# Binder design review: Mth938-like domain-containing protein

The target is an Mth938-like domain-containing protein from Profftella.

Target sequence: MELKKIINTKHQTIVAYTNYGVKFRNGIFYTKSFLVSPEIDPIFWSINKYNFLTKKDFIHISKFNPSVVILGTGNIQHFIHPKLTYILTQKNIGIECMNNQAACRTYNILVSDDIKAMLALILD

Starting binder sequence: MKIDLDRDLPFLPYDKENDRYYLLSEAAVPEGQGFSMKFLEMLQKILQKAGFDARIENYILYVRKV

In silico complex, binder last:
Amino acid sequence: MELKKIINTKHQTIVAYTNYGVKFRNGIFYTKSFLVSPEIDPIFWSINKYNFLTKKDFIHISKFNPSVVILGTGNIQHFIHPKLTYILTQKNIGIECMNNQAACRTYNILVSDDIKAMLALILD
Amino acid sequence: MKIDLDRDLPFLPYDKENDRYYLLSEAAVPEGQGFSMKFLEMLQKILQKAGFDARIENYILYVRKV
């Protein structure tokens, strides 16, 4: 068995957040909304404002089966109505909403403690 | 991992009178817009591992530097 890259997706932590984008530990810079977890590379997410969220977005997120979703709603925290997120609650998947800077920091803390967290970050 | 409460968890308000940080759960706020108890419990464990005095009382997480 060849020595494969041991430092794969489990090192998807965020090293910088700005109003214009997010830089990951591997140096890649994202300017559009994304979903990420320790097991996946960032996935493009078409939502650019919190008020465009629908049940379909949370159904899609639920299919990754994280333990908790950290939702960054932009520069300030916005409330997301439980009618949109009930699929996560029904599957015992936590969801926590906060501003983007807090979301990035919280995501890093959770993954450092081996929690199966998913960061859903809305960038305008 | 070293955790700086102000840098890493900026959504934790600081109570200057009691010299502690706190986080309200959805059960502790009138509109139910707080954080889940599951999330508070995750943070409590992480912060305790990091050497903080972290405890949950009356659906509120309290954190103090030790």

All structures and binding effects described here are computed predictions, not laboratory results.

## 1. P10M/F39Q

The binder's loop residue Pro10 rests against target Ala102, and its helix residue Phe39 against target Glu96 and Thr106. The design comes out far behind in the prediction, so the starting binder remains the working design. No reliable complex emerges. Replacing a large nonpolar ring with an amide may remove an anchor, although either mutation could be responsible.

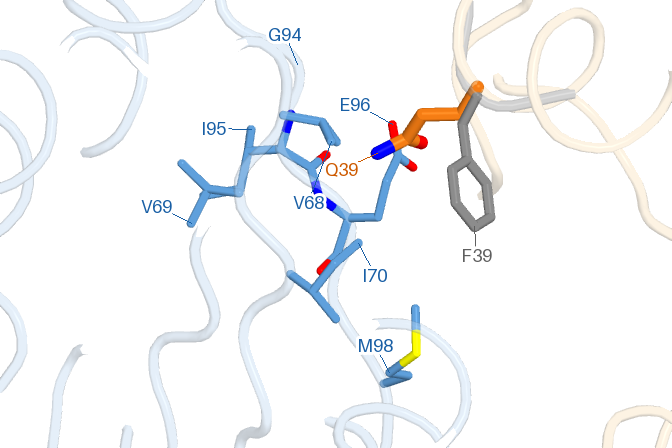
F39Q overlaid on the earlier pose near target Ile70, Glu96 and Met98, with the old side chain gray, the new one orange and target residues blue. Here and below, any dashes link polar atoms that lie close in one sampled model; the text counts only contacts that most of the models share.

## 2. F11N/M42E

Binder Phe11, in a loop, touches target Met98 and Ala102, while Met42, in the helix, meets target Val68 and Ile115. Predicted affinity is essentially unchanged, and neither mutation is kept. The binder repositions, Glu42 disengages and Asn11 forms a backbone hydrogen bond with target Arg105. Fresh contacts, including target Asn108 and Ser112, may offset the lost packing.

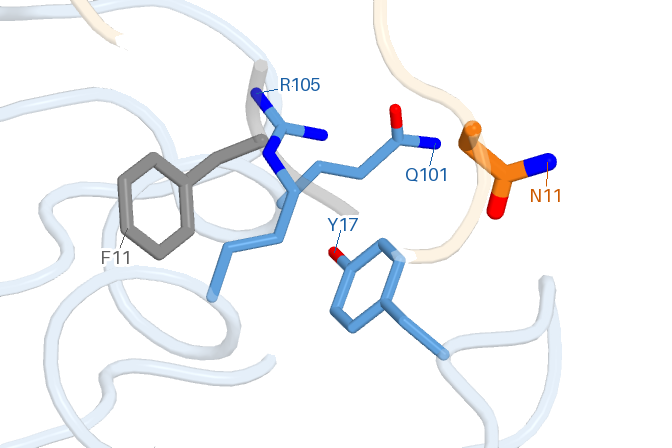
F11N near target Tyr17, Gln101 and Arg105, with the old binder overlaid on the new pose.

## 3. P10M/I46Y

Binder Pro10 sits by target Ala102, and Ile46, in the helix, lies against target Ile109 and Asp113. The modelled interface deteriorates sharply, leaving no dependable placement. Tyrosine may be too bulky here, but P10M, shared with design 1, could explain both results.

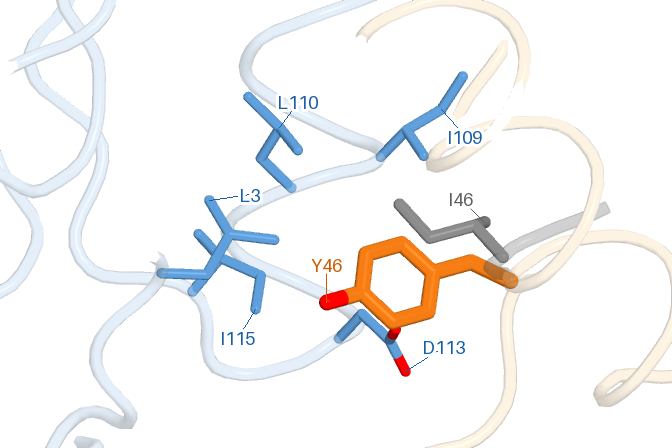
I46Y beside target Ile109, Leu110, Asp113 and Ile115.

## 4. P10D/Q33E

Acids replace binder Pro10, next to target Ala102, and loop residue Gln33, which touches target Phe79. The prediction is about level, and the working design stands. Asp10 leaves the interface and Glu33 only grazes Phe79. The binder moves, bringing its Ile3 to target Ser112 and its Leu23 to target Arg105, which may compensate.

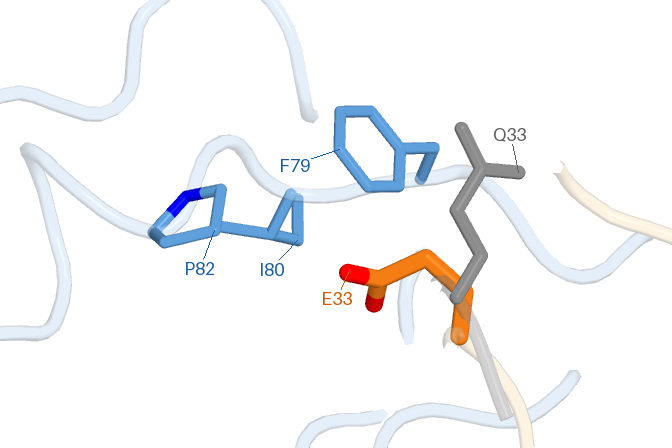
Q33E near target Phe79, Ile80 and Pro82.

## 5. P30G/E31P

Neither of the binder's loop residues Pro30 and Glu31 keeps contact with the target. This design is expected to be a stronger binder and becomes the working design. The new residues also stay clear, but binder Met42 gains target Ser67 and binder Ile46 gains target Ile115. Moving the rigid proline and adding a flexible glycine may let the helix seat better.

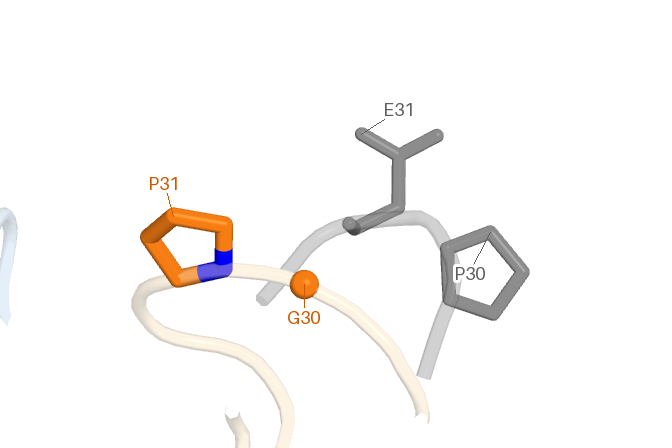
P30G/E31P, with the old binder overlaid on the new pose and no target residue close enough to draw.

## 6. K38M/K49R

In the binder's helix, Lys38 hydrogen-bonds to the backbone of target Ser67 and Asn92, and Lys49 forms a salt bridge with target Asp113. Predicted affinity is lower. Arg49 preserves the bridge, but Met38 disengages as the binder moves. Methionine's side chain cannot donate hydrogen bonds, making it the likelier cause.

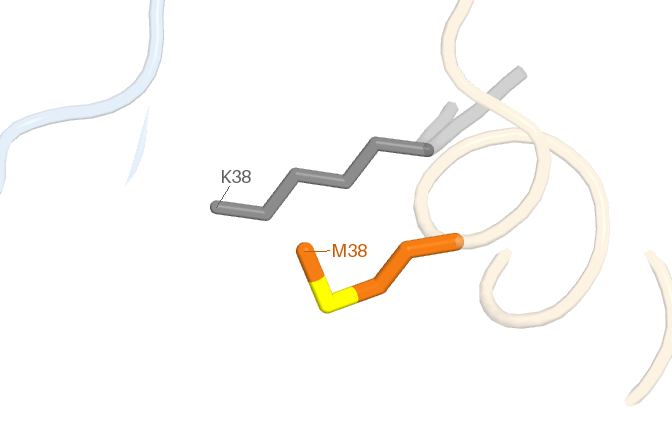
K38M, with the old binder overlaid on the new pose and no target residue within drawing range.

## 7. E26K/M42F

Binder Glu26 is a loop residue without a lasting target contact, while Met42 lies against target Ser67, Val68 and Ile115. The modelled interface improves, and both mutations carry forward. Lys26 hydrogen-bonds to the backbone of target Ile95, Phe42 keeps methionine's partners, and binder Phe39 now reaches target Ile70. The added donor and fuller nonpolar packing could each contribute.

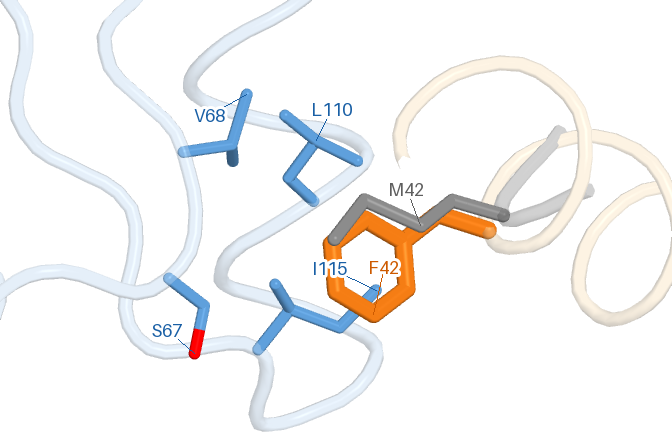
M42F against target Ser67, Val68, Leu110 and Ile115.

## 8. F11Y/Y59H

Binder Phe11 contacts target Met98 and Ala102, whereas Tyr59, in a loop, has no consistent target partner. The pair comes out ahead in the prediction and joins the working design. Tyr11 retains the ring's contacts and adds a hydrogen bond to target Thr106. His59 stays off the interface, so the new hydroxyl is the more plausible, though unisolated, cause.

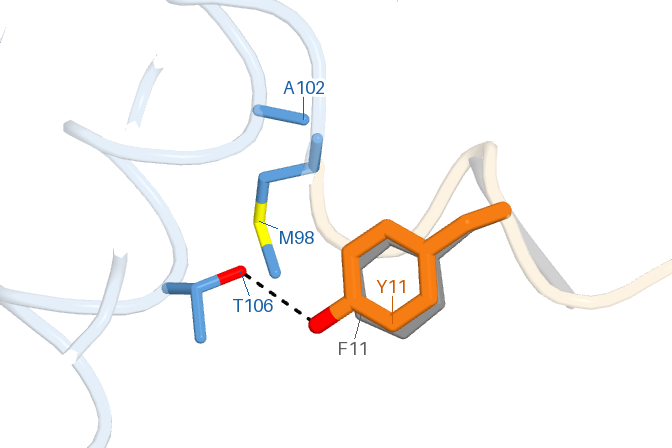
F11Y beside target Met98, Ala102 and Thr106.

## 9. R7W/I46Y

The binder's loop residue Arg7 lies against target Arg105 despite their like charges. Binder Ile46 now nestles among target Ile109, Leu110, Asp113 and Ile115. Predicted affinity is much lower. Trp7 touches target Gln101 and Arg105, but Tyr46 keeps only Ile109, and binder Lys38 loses target Ser67. The larger ring at 46 may unseat the helix, outweighing any relief of charge repulsion.

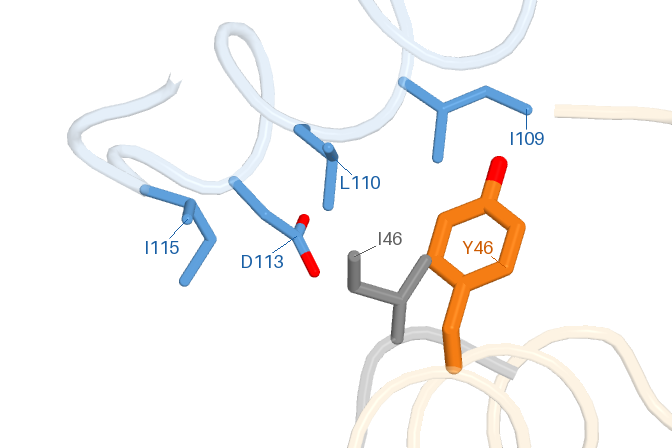
I46Y near target Ile109, Leu110, Asp113 and Ile115.

## 10. F39S/K45N

Binder Phe39 spans target Ile70, Glu96, Thr106 and Leu110, while Lys45, also helical, has no persistent target contact. A far weaker binder is expected, and its placement is uncertain. Small, polar serine probably leaves the ring's site unfilled, although asparagine could also destabilize the helix.

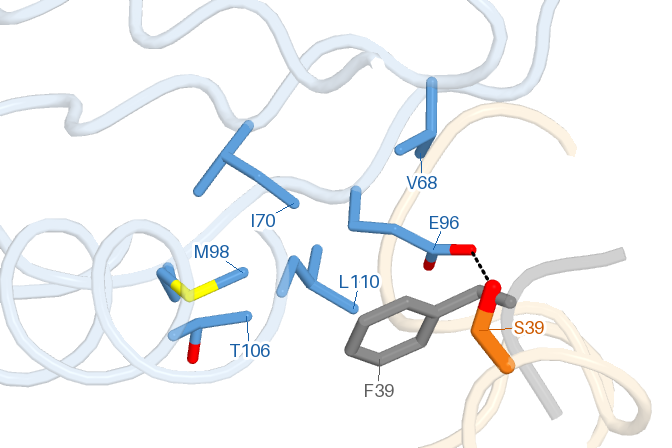
F39S amid target Ile70, Glu96, Thr106 and Leu110.

## 11. F35Y/F42V

The binder's loop residue Phe35 leans on target Glu96, and Phe42 covers target Ser67, Val68 and Ile115. The design falls far behind in the prediction. Tyr35 keeps Glu96, but Val42 trades its patch for target Met1 and Leu3. Binder Lys26 and Lys38 lose their bonds to target Ile95 and Ser67. Valine may be too short here, though the neutral result with M42E shows that leaving this patch is not always costly.

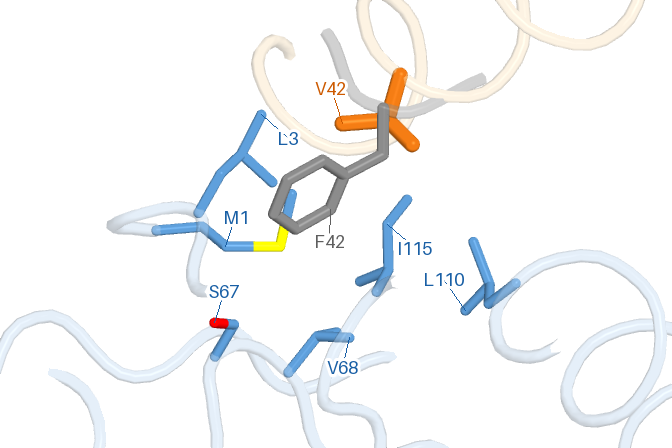
F42V with target Met1, Leu3, Ser67, Val68 and Ile115.

## 12. F35L/K38P

Binder Phe35 contacts target Glu96, and Lys38 bonds to the backbone of target Ser67 and Asn92. The modelled interface deteriorates greatly. Leu35 still meets Glu96, but Pro38 disengages, the binder slides, and its Lys26 releases target Ile95. Proline lacks lysine's donor and may also distort the helix.

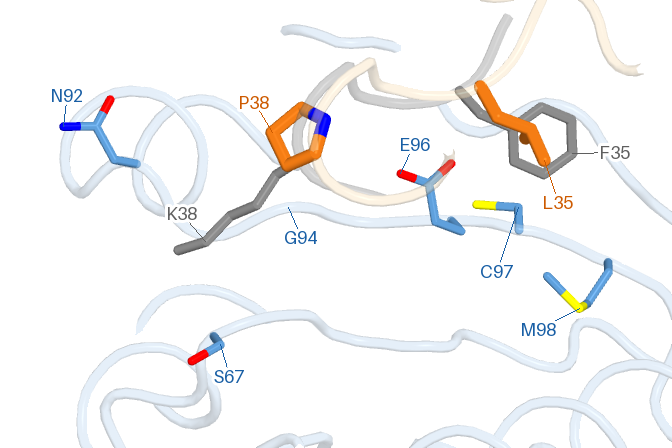
F35L/K38P near target Ser67, Asn92, Glu96 and Met98.

## 13. R7A/F35V

Smaller side chains replace binder Arg7, beside target Arg105, and Phe35, against target Glu96. The result is expected to be a weaker binder. In an altered pose, Ala7 just brushes target Arg25 and Val35 moves to target Met98. Binder Gly34 gains a backbone bond with target Cys97, which apparently cannot offset losses including binder Asp8's salt bridge to Arg105.

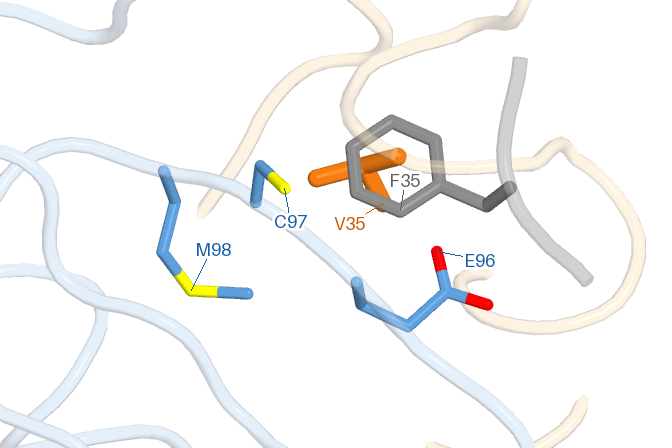
F35V beside target Glu96, Cys97 and Met98.

## 14. Y11K/F35L

Binder Tyr11 touches target Met98 and Ala102 and bonds to Thr106, while Phe35 rests on target Glu96. Predicted affinity drops steeply. The binder docks differently, with Leu35 still at Glu96 and Lys11 making a backbone hydrogen bond with target Arg105. Losing tyrosine's packing and hydroxyl may matter, but F35L also appeared in design 12.

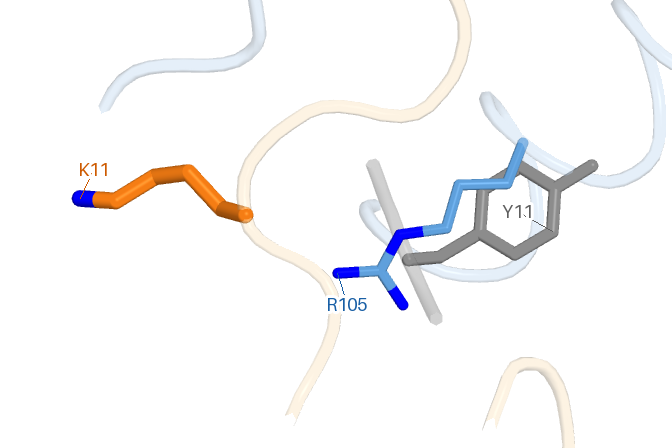
Y11K near target Arg105, with the old binder overlaid on the new pose.

## 15. D8F/I46V

The binder's loop residue Asp8 pairs with target Arg105 and touches Ile109. Binder Ile46 fills the site around target Leu110 and Ile115. This design trails far behind in the prediction, with no trustworthy complex. Phenylalanine cannot form the salt bridge and valine offers less packing, so either may be responsible.

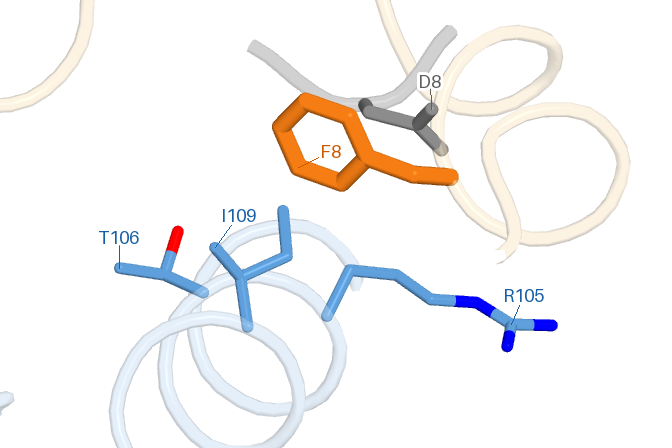
D8F near target Arg105, Thr106 and Ile109.

## 16. F35Y/F39H

Binder Phe35 and Phe39 both touch target Glu96, with Phe39 also reaching Ile70, Thr106 and Leu110. The design is expected to be a much weaker binder, and no convincing arrangement is found. Histidine's smaller, polar ring probably suits this site poorly, echoing glutamine and serine, though F35Y may contribute.

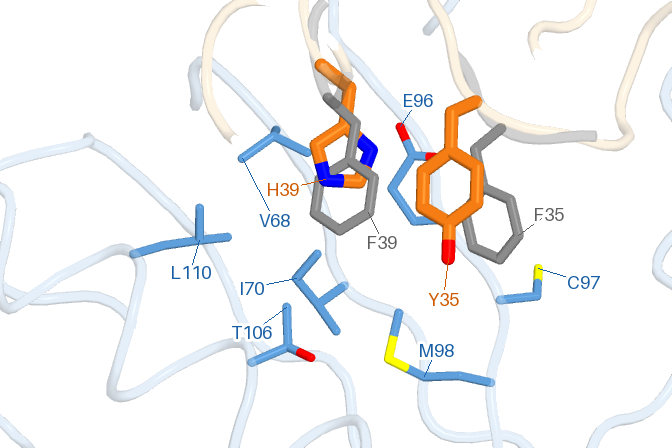
F35Y/F39H overlaid on the earlier pose near target Ile70, Glu96, Thr106 and Leu110.

## 17. R7N/I46E

Binder Arg7 borders target Arg105, and Ile46 sits among target Ile109, Leu110, Asp113 and Ile115. The modelled interface deteriorates severely, and the docking becomes unreliable. Glutamate would put a charge among nonpolar side chains and beside acidic Asp113, a plausible penalty whatever Asn7 does.

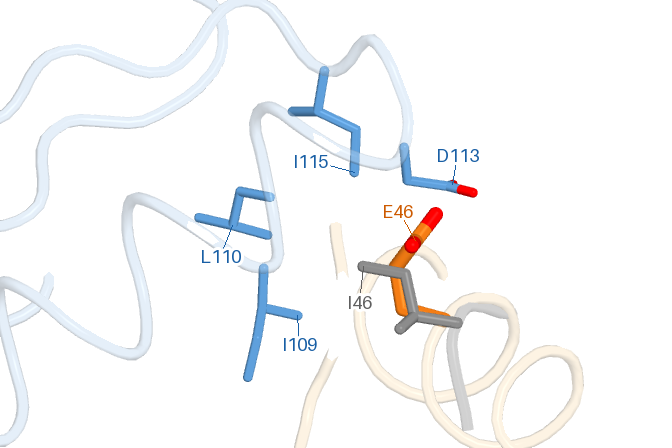
I46E overlaid on the earlier pose near target Ile109, Leu110, Asp113 and Ile115.

## 18. Y11I/F35Y

Binder Tyr11 engages target Met98, Ala102 and Thr106, and Phe35 meets target Glu96. Predicted affinity is far lower. As the binder moves, Ile11 goes to target Tyr17 and forms a backbone bond with target Arg105, which loses its salt bridge to binder Asp8. Tyr35 touches Glu96 and Met98. Every non-aromatic residue tried at 11 accompanies a changed pose, suggesting that the ring positions this loop.

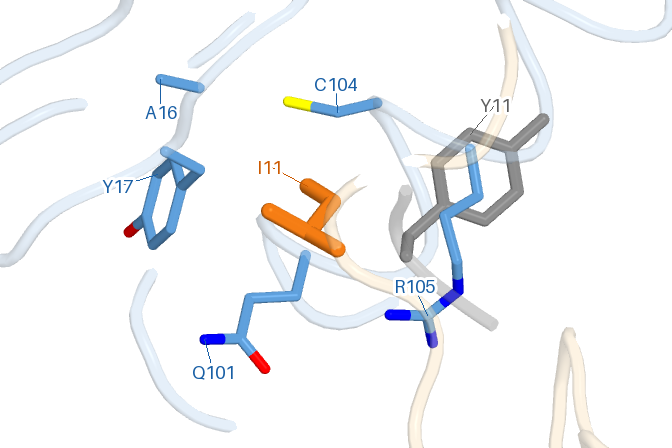
Y11I near target Tyr17, Gln101 and Arg105.

## 19. P10V/G32L

Binder Pro10 contacts target Ala102, and loop residue Gly32 skims target Phe79 and Pro82. The design comes out far behind in the prediction, without a credible bound arrangement. Leucine may crowd the target or restrict the loop. Since P10D was tolerated, losing proline is not a sufficient explanation.

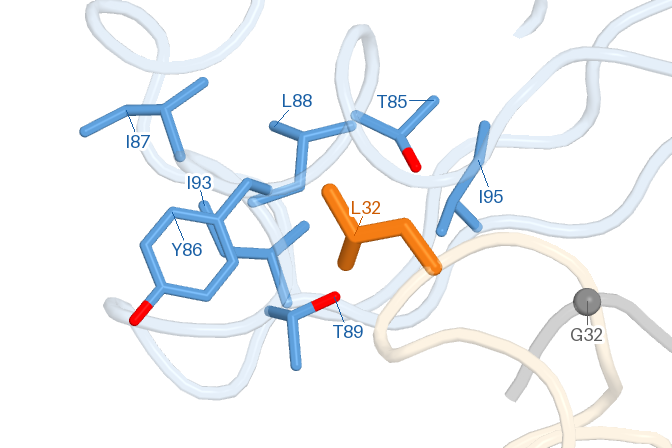
G32L overlaid on the earlier pose near target Thr85, Leu88, Ile93 and Ile95.

## The resulting binder

Design 8 is the best overall, carrying F11Y/E26K/P30G/E31P/M42F/Y59H. Its predicted affinity is far higher than the starting binder's, and its interface is modelled with confidence.

Final sequence: MKIDLDRDLPYLPYDKENDRYYLLSKAAVGPGQGFSMKFLEFLQKILQKAGFDARIENHILYVRKV

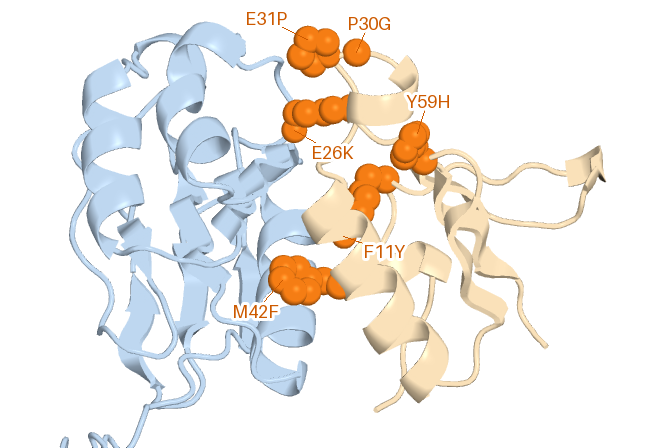
The final complex, with the target pale blue, the binder pale orange and side chains that differ from the start as orange spheres.

## What the target wants

The predictions favor a binder helix with Phe39, Phe42 and Ile46 covering the nonpolar surface of target Val68, Ile70, Ile109, Leu110 and Ile115. Polar groups flank this core: Lys38 and Lys26 donate hydrogen bonds to the target backbone, and a positive charge at 49 pairs with target Asp113. In the binder's loops, the favored residues are Asp8 opposite target Arg105, Tyr11 reaching target Thr106, and Phe35 and the hydrogen-bonding Ser36 at target Glu96. Gly30 and Pro31 appear to help indirectly.

The predictions disfavor polar replacements at 39, larger, smaller or charged ones at 46, and loss of the donor at 38. Every design altering Phe35 also falls behind, as does every one altering Arg7, despite its like-charged neighbor. Because mutations came in pairs, these preferences for individual positions remain inferences.